Substitutions in a minibinder against a HigB family toxin

The target is a HigB family toxin of a type II toxin-antitoxin system, with the sequence: MRVIAKRTLVRFWEVPGCEDAKAPLESWHDLVLKADWRSPQDVKAQIGNASICANNRVVFNIGGNKYRLVVEMQYRAGIAWVKFVGTHKRYDEIDVETINEY

The starting minibinder has the sequence: SRELKEKLIDFIKILIEILQNDPQFEDLKDVASMAMEVAKKLGFTEVYNAIAKKKQEVKEYEKKGYMPKSVVQRLIRDFKTIKKKVEAQ

Predicted starting complex, target first:
Amino acid sequence: MRVIAKRTLVRFWEVPGCEDAKAPLESWHDLVLKADWRSPQDVKAQIGNASICANNRVVFNIGGNKYRLVVEMQYRAGIAWVKFVGTHKRYDEIDVETINEY
Amino acid sequence: SRELKEKLIDFIKILIEILQNDPQFEDLKDVASMAMEVAKKLGFTEVYNAIAKKKQEVKEYEKKGYMPKSVVQRLIRDFKTIKKKVEAQ
């Protein structure tokens, strides 16, 4: 699948104190580039701890429970659209279905 | 096919949404190229050429390092017109 935007991930791990997000976000990015997810079930089958949400949103755990990644899945287009990456604390403050920090 | 046509429409909608937010040149170019590939597979030559022209405009503004709001709004209108052409095919 195509990921947009990788710059959102890069800007996040360049934040002081978030540098340890780089390796797991790069691993997630590489996994998604090779994936052919056509449904939420495909995502869950490959990443069992992913949370399937409304509005084509999927929440991934990054660095254990330290970070959350919210992605809008455009399955027919084959695009994974990054809408939010942040600490667990920030994640508790957002609306997963509508957040857009592209 | 109908699936490819719907996929092309999805790419155009994504281009419009990118433009309506904080558009990045790389994302616009990449999604435009994906849309062109599908338009080519469909034989939609007019649509292919129209998207290619918009991608080239994005590249020219990328050299300038910015895209004026008036250009962003025109690109949105142009992609909405292209979407209607695809829907009519």

Every structure and outcome here is a computed view of the interface, not a laboratory measurement.

With leucine in place of Asp30 on its second helix, the binder is predicted to hold the target more tightly. The aspartate lies against the target's Arg2 and forms a salt bridge with it. Leucine gives up the bridge but keeps the packing, which suggests that covering the arginine's aliphatic stem is worth more here than pairing with its charge. This mutant becomes the parent, the design on which further substitutions are made.

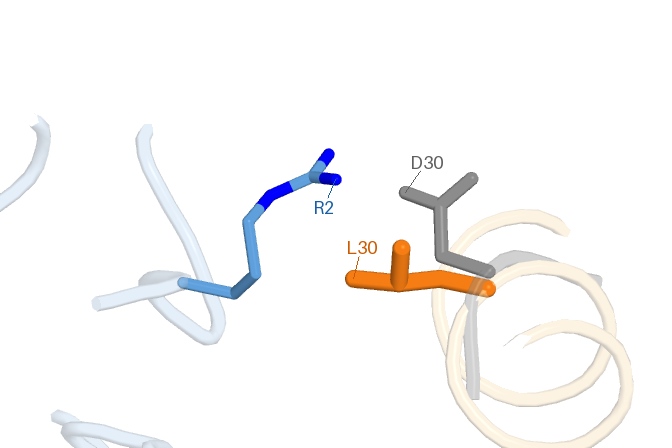
Leucine in place of Asp30 beside the target's Arg2, with the old side chain gray, the new one orange and target residues blue. Here and below, any dashes link polar atoms that lie close in one sampled model; the text counts only contacts that most of the models share.

Glutamine in place of Glu17, together with glycine in place of Leu30, appears to impair predicted binding severely. Gln17, on the first helix, still rests on the target's Trp81 but loses the salt bridge to its Lys83, while Gly30 hardly reaches the target's Arg2. Glycine also tends to destabilize a helix, so there are plausible costs at both positions.

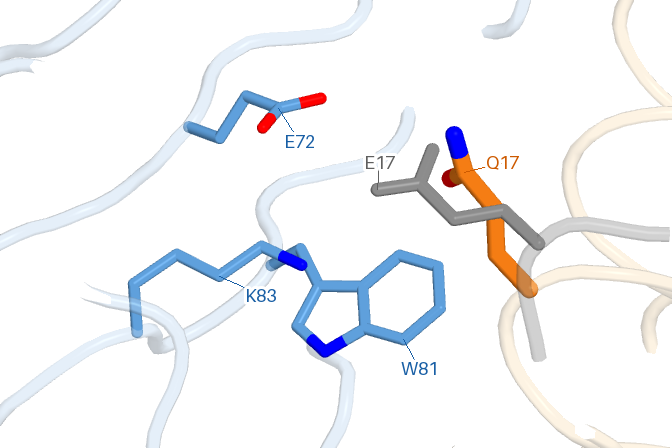
Glutamine in place of Glu17, with the target's Glu72, Trp81 and Lys83.

With arginine in place of Glu17 alone, predicted binding stays about where it is. Glutamate pairs with the target's Lys83 while sitting close to the like charge of its Glu72. Arginine reverses the arrangement, and both residues lie on the target's Trp81. Attraction and repulsion seem simply to trade partners, and the parent keeps Glu17.

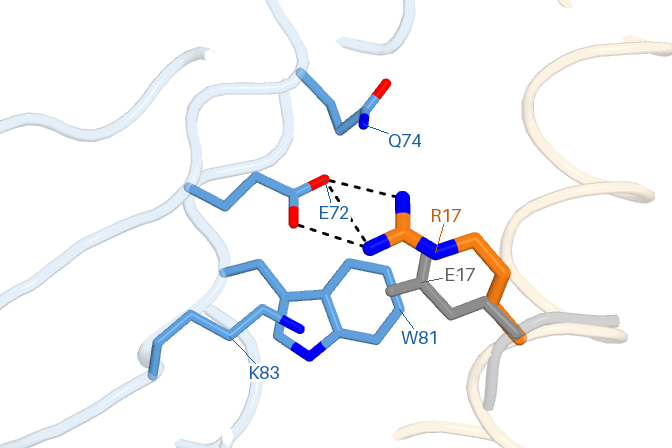
Arginine in place of Glu17, among the target's Glu72, Gln74, Trp81 and Lys83.

Given histidine in place of Asn21, the binder is expected to bind about as tightly as the parent. Asn21, at the end of the first helix, hydrogen bonds to Asn100 and leans on Tyr102, both in a target loop. Histidine only grazes them, so the asparagine's contacts probably contribute little. The substitution is not kept.

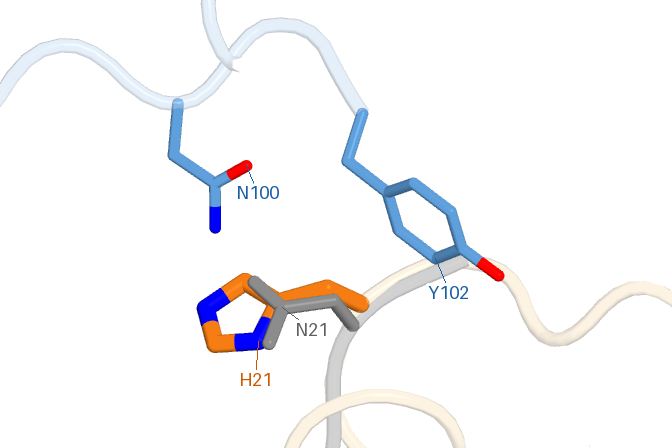
Histidine in place of Asn21, near the target's Asn100 and Tyr102.

Tyrosine in place of Glu6 and serine in place of Asp10 appear to weaken binding in the prediction. In the parent, both acids reach from the first helix to form salt bridges with the target's Arg76. Tyr6 still lies against that arginine, but Ser10 scarcely meets it and neither offers a countercharge, which may explain the loss. The parent stands.

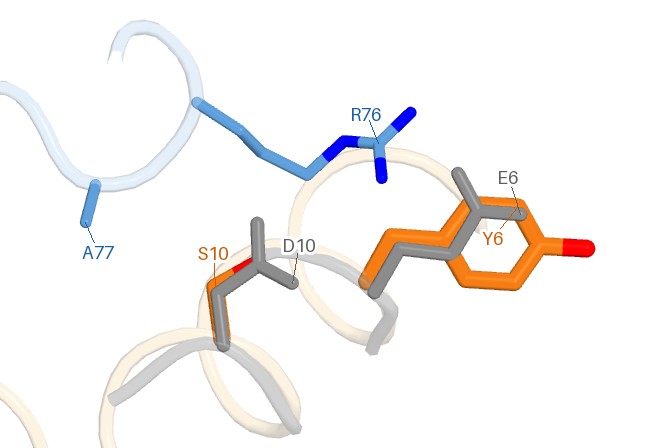
Tyrosine in place of Glu6 and serine in place of Asp10, with the target's Arg76 and Ala77.

When tyrosine takes the place of Phe11 and asparagine that of Glu17, computed affinity goes down. Tyr11 preserves the first helix's packing against the target's Ala77 and Ile79 and adds a hydrogen bond to the Ala77 backbone. Asn17 stays on the target's Trp81 but has no salt bridge to its Lys83. The cost could lie in that missing bridge or in desolvating the new hydroxyl, and neither substitution goes forward.

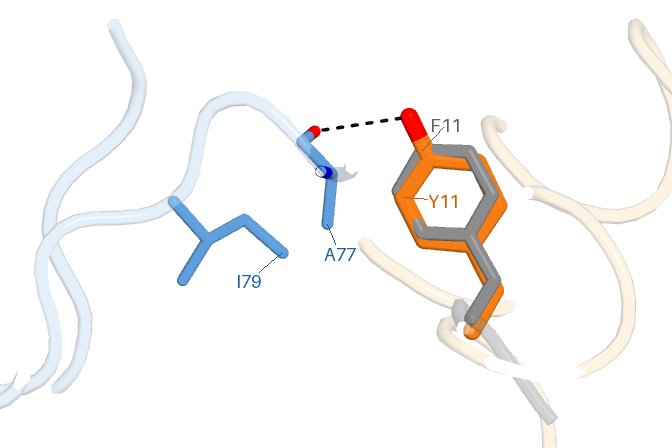
Tyrosine in place of Phe11, beside the target's Ala77 and Ile79.

With leucine in place of Glu6 and isoleucine in place of Asn21, the binder is predicted to bind more tightly. Leu6 keeps the packing against the target's Arg76 without the salt bridge. Ile21 exchanges a hydrogen bond to the target's Asn100 for packing that spans its Trp81, Asn100 and Tyr102. Nearby, the binder's Asp22 settles against Tyr102 and its Gln24 hydrogen bonds to the target's Arg7. Better nonpolar coverage is a likely reason, though neither substitution can be credited alone. This mutant is the new parent.

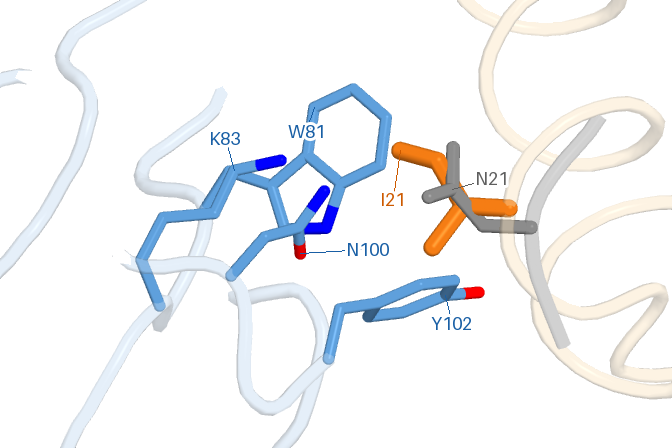
Isoleucine in place of Asn21, with the target's Trp81, Lys83, Asn100 and Tyr102.

Phenylalanine in place of Glu17, along with aspartate in place of Leu30, appears to damage modelled binding badly. In the parent, these positions rest on the target's Trp81 and Arg2, respectively. The mutant cannot be placed reliably on the target, so there are no new contacts to interpret. Asp30 undoes a favorable substitution, but the ring's share of the loss is unknown. Both are set aside.

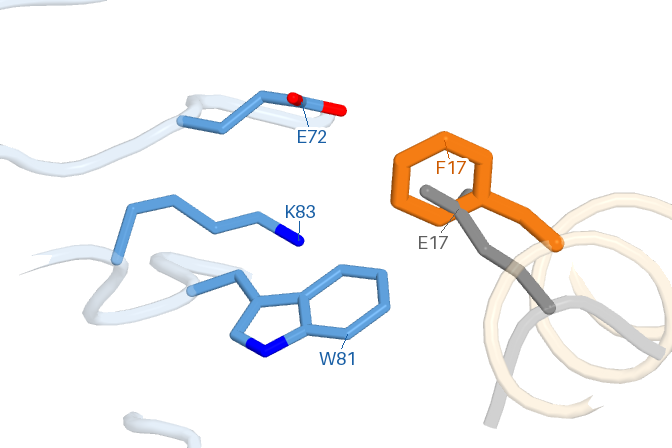
Phenylalanine in place of Glu17, with the target's Glu72, Trp81 and Lys83.

With glutamate in place of both Gln24 and Val31, predicted binding falls sharply. Glu24, in the loop between the first two helices, trades a hydrogen bond to the target's Arg7 for salt bridges to its Arg7 and Arg11. Glu31 pairs with the target's Arg2, whereas valine just brushes its Ile79. Packing is lost elsewhere, however, including binder Ile21 on target Trp81 and binder Asp27 on target Ile4. The new ion pairs may come at the expense of a close nonpolar fit, and the parent is retained.

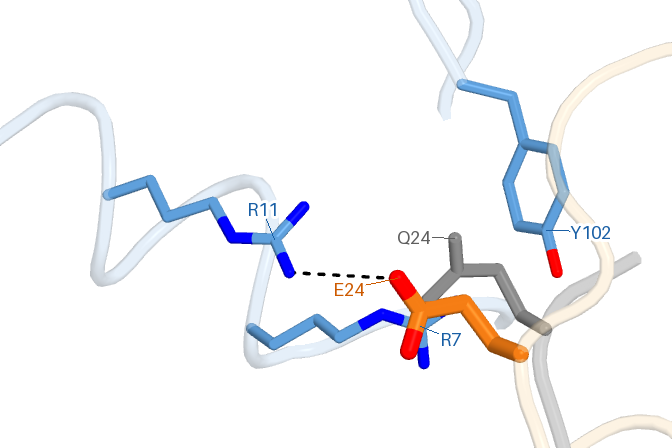
Glutamate in place of Gln24, near the target's Arg7, Arg11 and Tyr102.

Carrying aspartate in place of Lys7 and leucine in place of Asp22, the binder is expected to bind far less tightly. The parent's Lys7 lies along the target's Arg76 and Ala77, and its loop residue Asp22 meets the target's Tyr102. No dependable bound arrangement emerges for the mutant. A short aspartate may be a poor substitute for lysine's long stem, but that is conjecture, and the pair is dropped.

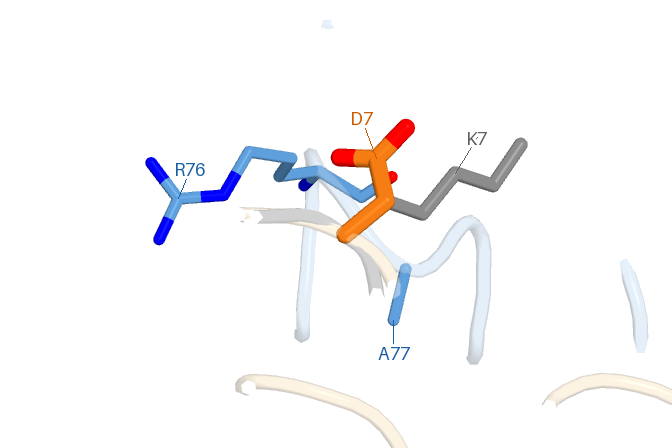
Aspartate in place of Lys7, laid onto the parent's pose beside the target's Arg76 and Ala77.

Arginine in place of Lys7 and leucine in place of Asp27 appear to impair predicted binding greatly. The parent's Asp27, on the second helix, touches the target's Ile4, forms a salt bridge with its Arg7 and hydrogen bonds to its Tyr102. Leucine can make neither polar interaction, while arginine at least preserves the charge of Lys7. That makes position 27 the likelier cause, but the mutant's placement is too uncertain to confirm it. The parent is unchanged.

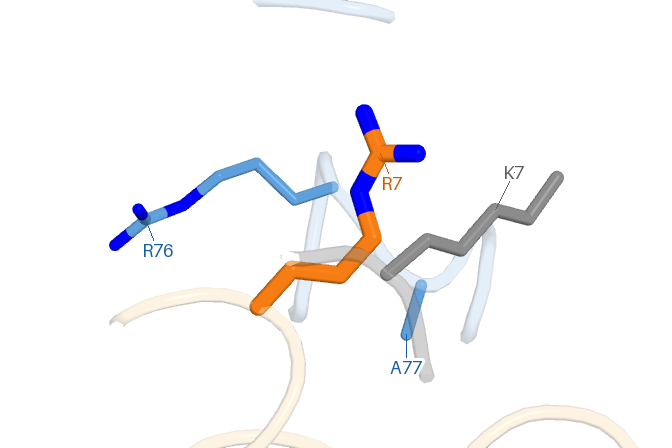
Arginine in place of Lys7, with the target's Arg76 and Ala77.

With leucine in place of Phe11 and arginine in place of Glu17, computed affinity goes up. Leu11 stays on the target's Ala77 but leaves its Ile79, which the binder's Ile14 and Val31 now cover. Arg17 remains on the target's Trp81 and pairs with its Glu72, although close to the positive Lys83. Hydrogen bonds from the binder's Gln24 and Asp27 are lost. Since arginine alone makes little difference in an earlier parent, the smaller leucine may help by letting its neighbors settle in. But Glu17 in the present parent already lacks its bridge to Lys83, so arginine may also be a better trade now. Both pass into the new parent.

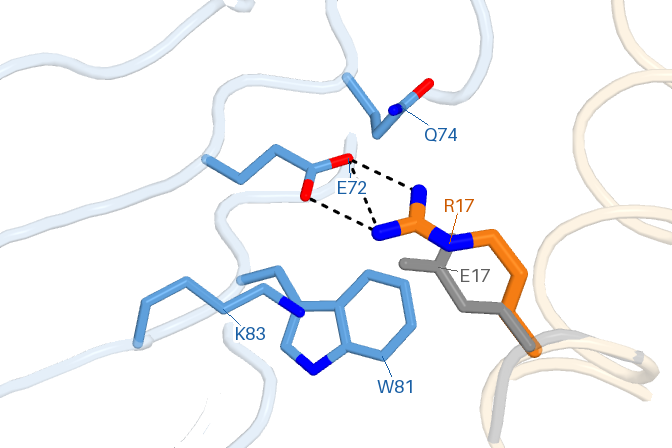
Arginine in place of Glu17, shown with the target's Glu72, Gln74, Trp81 and Lys83.

Given arginine in place of both Leu11 and Met34, the binder is predicted to hold the target much less tightly. The parent's Leu11 covers the target's Ala77, and Met34, on the second helix, lies across the target's Arg2 and Ile79. The mutant has no trustworthy docked structure, but positive charges on a nonpolar patch flanked by target arginines would plausibly be costly. Neither is kept.

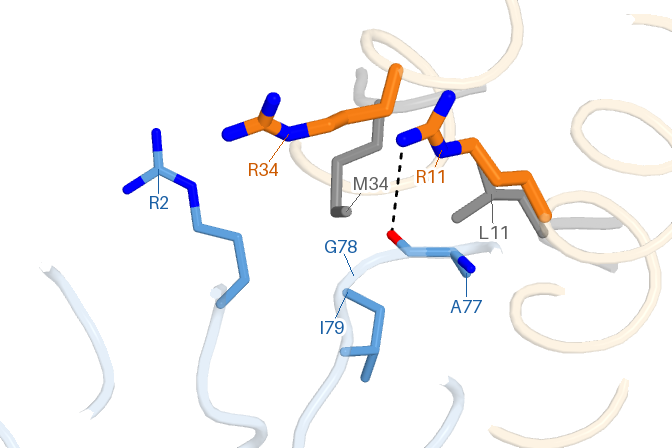
Arginine in place of Leu11 and Met34, with the target's Arg2, Ala77, Gly78 and Ile79.

Arginine in place of Leu6 and glutamine in place of Met34 appear to reduce modelled affinity. The binder's Arg6 still contacts the target's Arg76 but brings a like charge up to it. Gln34 keeps hold of the target's Arg2 and loses its Ile79, as does the binder's Val31, although Leu11 now reaches that isoleucine. Repulsion and thinner hydrophobic packing could both contribute, and the parent stands.

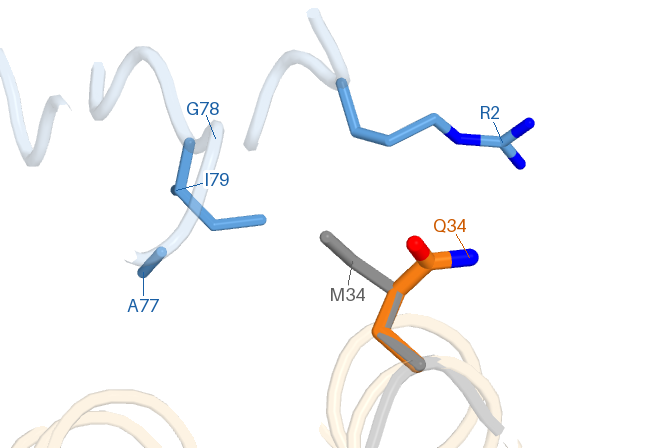
Glutamine in place of Met34, near the target's Arg2, Ala77, Gly78 and Ile79.

With glutamate in place of Ile21 and valine in place of Glu57, predicted binding holds roughly steady. Glu21 stays against the target's Trp81, forms a salt bridge with its Lys83 and hydrogen bonds to its Asn100, perhaps making up for the isoleucine's nonpolar surface. Position 57, on the binder's third helix, makes no lasting contact with the target as either residue. The pair is not carried forward.

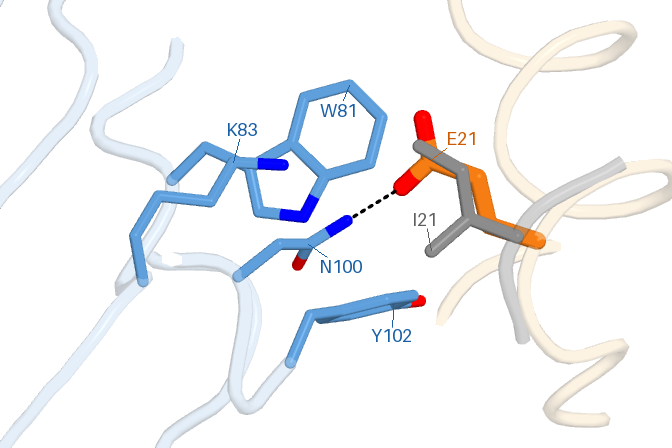
Glutamate in place of Ile21, among the target's Trp81, Lys83, Asn100 and Tyr102.

Bearing leucine in place of Val31 and valine in place of Met34, the binder is expected to bind less tightly. Position 31 shifts from the target's Ile79 to its Ile4, while the short Val34 loses Ile79 and only skims the target's Arg2. The binder's Leu11 picks up Ile79, but its Lys7 comes off the target's Arg76. Both new residues are hydrophobic, so reach and shape seem to matter too. The parent is retained.

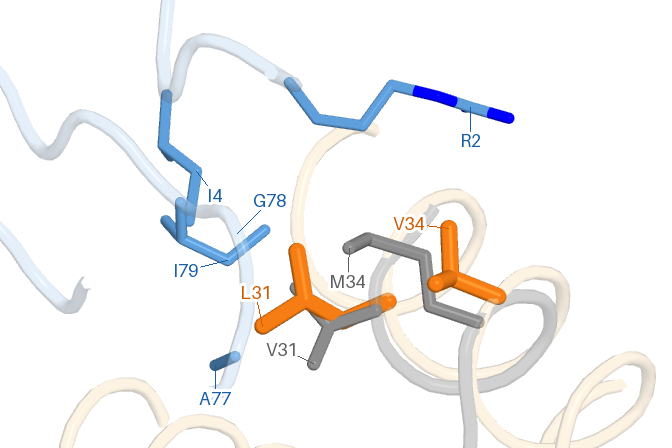
Leucine in place of Val31 and valine in place of Met34, with the target's Arg2, Ile4 and Ile79.

Glutamine in place of Leu6 and threonine in place of Met34 appear to impair predicted binding. Gln6 still lies against the target's Arg76, but Thr34 falls short of its Ile79 and makes only glancing contact with its Arg2. The binder's Val31 also leaves Ile79 as Leu11 takes it up. The resemblance to the other shortened side chains at position 34 points to the loss of methionine, though that substitution is never tested alone. Neither change is kept.

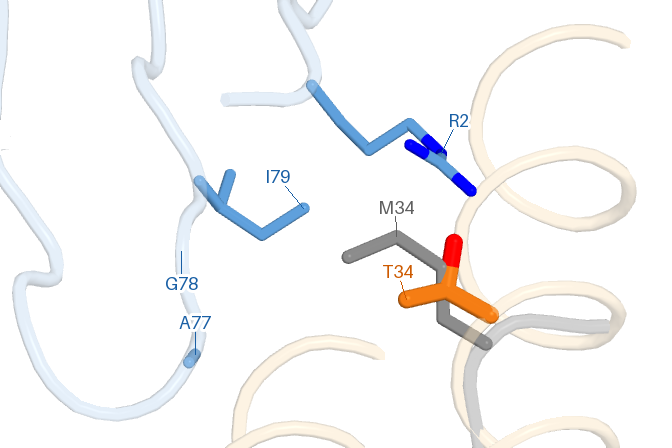
Threonine in place of Met34, beside the target's Arg2, Ala77, Gly78 and Ile79.

The best design of the series has leucine in place of Glu6, Phe11 and Asp30, arginine in place of Glu17 and isoleucine in place of Asn21. It is predicted to bind far better than the starting design, through a confidently modelled interface, and its sequence is: SRELKLKLIDLIKILIRILQIDPQFEDLKLVASMAMEVAKKLGFTEVYNAIAKKKQEVKEYEKKGYMPKSVVQRLIRDFKTIKKKVEAQ

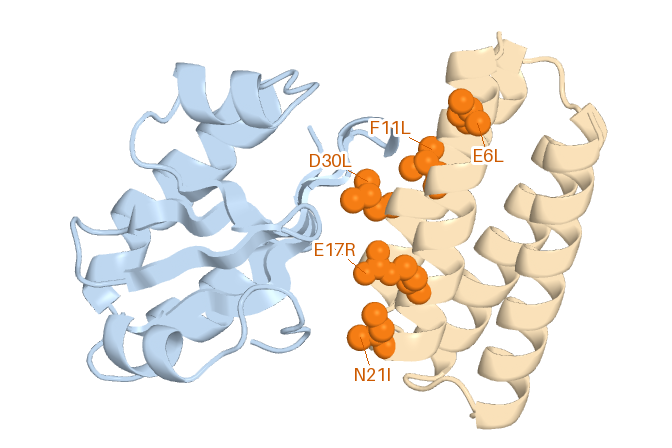
The whole final complex, with the target pale blue, the binder pale orange and the side chains that differ from the start as orange spheres.

The predictions favor a binder that covers the target's Ala77, Ile79 and Trp81 with aliphatic side chains, here Leu11, Ile14, Ile18, Ile21, Val31 and the long Met34. Leucines at binder positions 6 and 30 suit the target's Arg76 and Arg2, so a target arginine need not be met by an acid at every position. Around this core, the best design pairs its Asp10 with the target's Arg76, its Arg17 with the target's Glu72, and its Glu26 and Asp27 with the target's Arg7, while its Lys7 supplies packing. Positions 17 and 21 allow some latitude, with glutamate a workable alternative at each in the settings tried.

What the predictions disfavor comes from paired substitutions, so individual blame is tentative. They argue against charges at binder positions 11, 31 and 34, shorter side chains at 34, glycine at 30, replacing Lys7 or Asp27, and removing both acids that face the target's Arg76. An added salt bridge or hydrogen bond is no assurance of better predicted binding, particularly when packing is lost with it.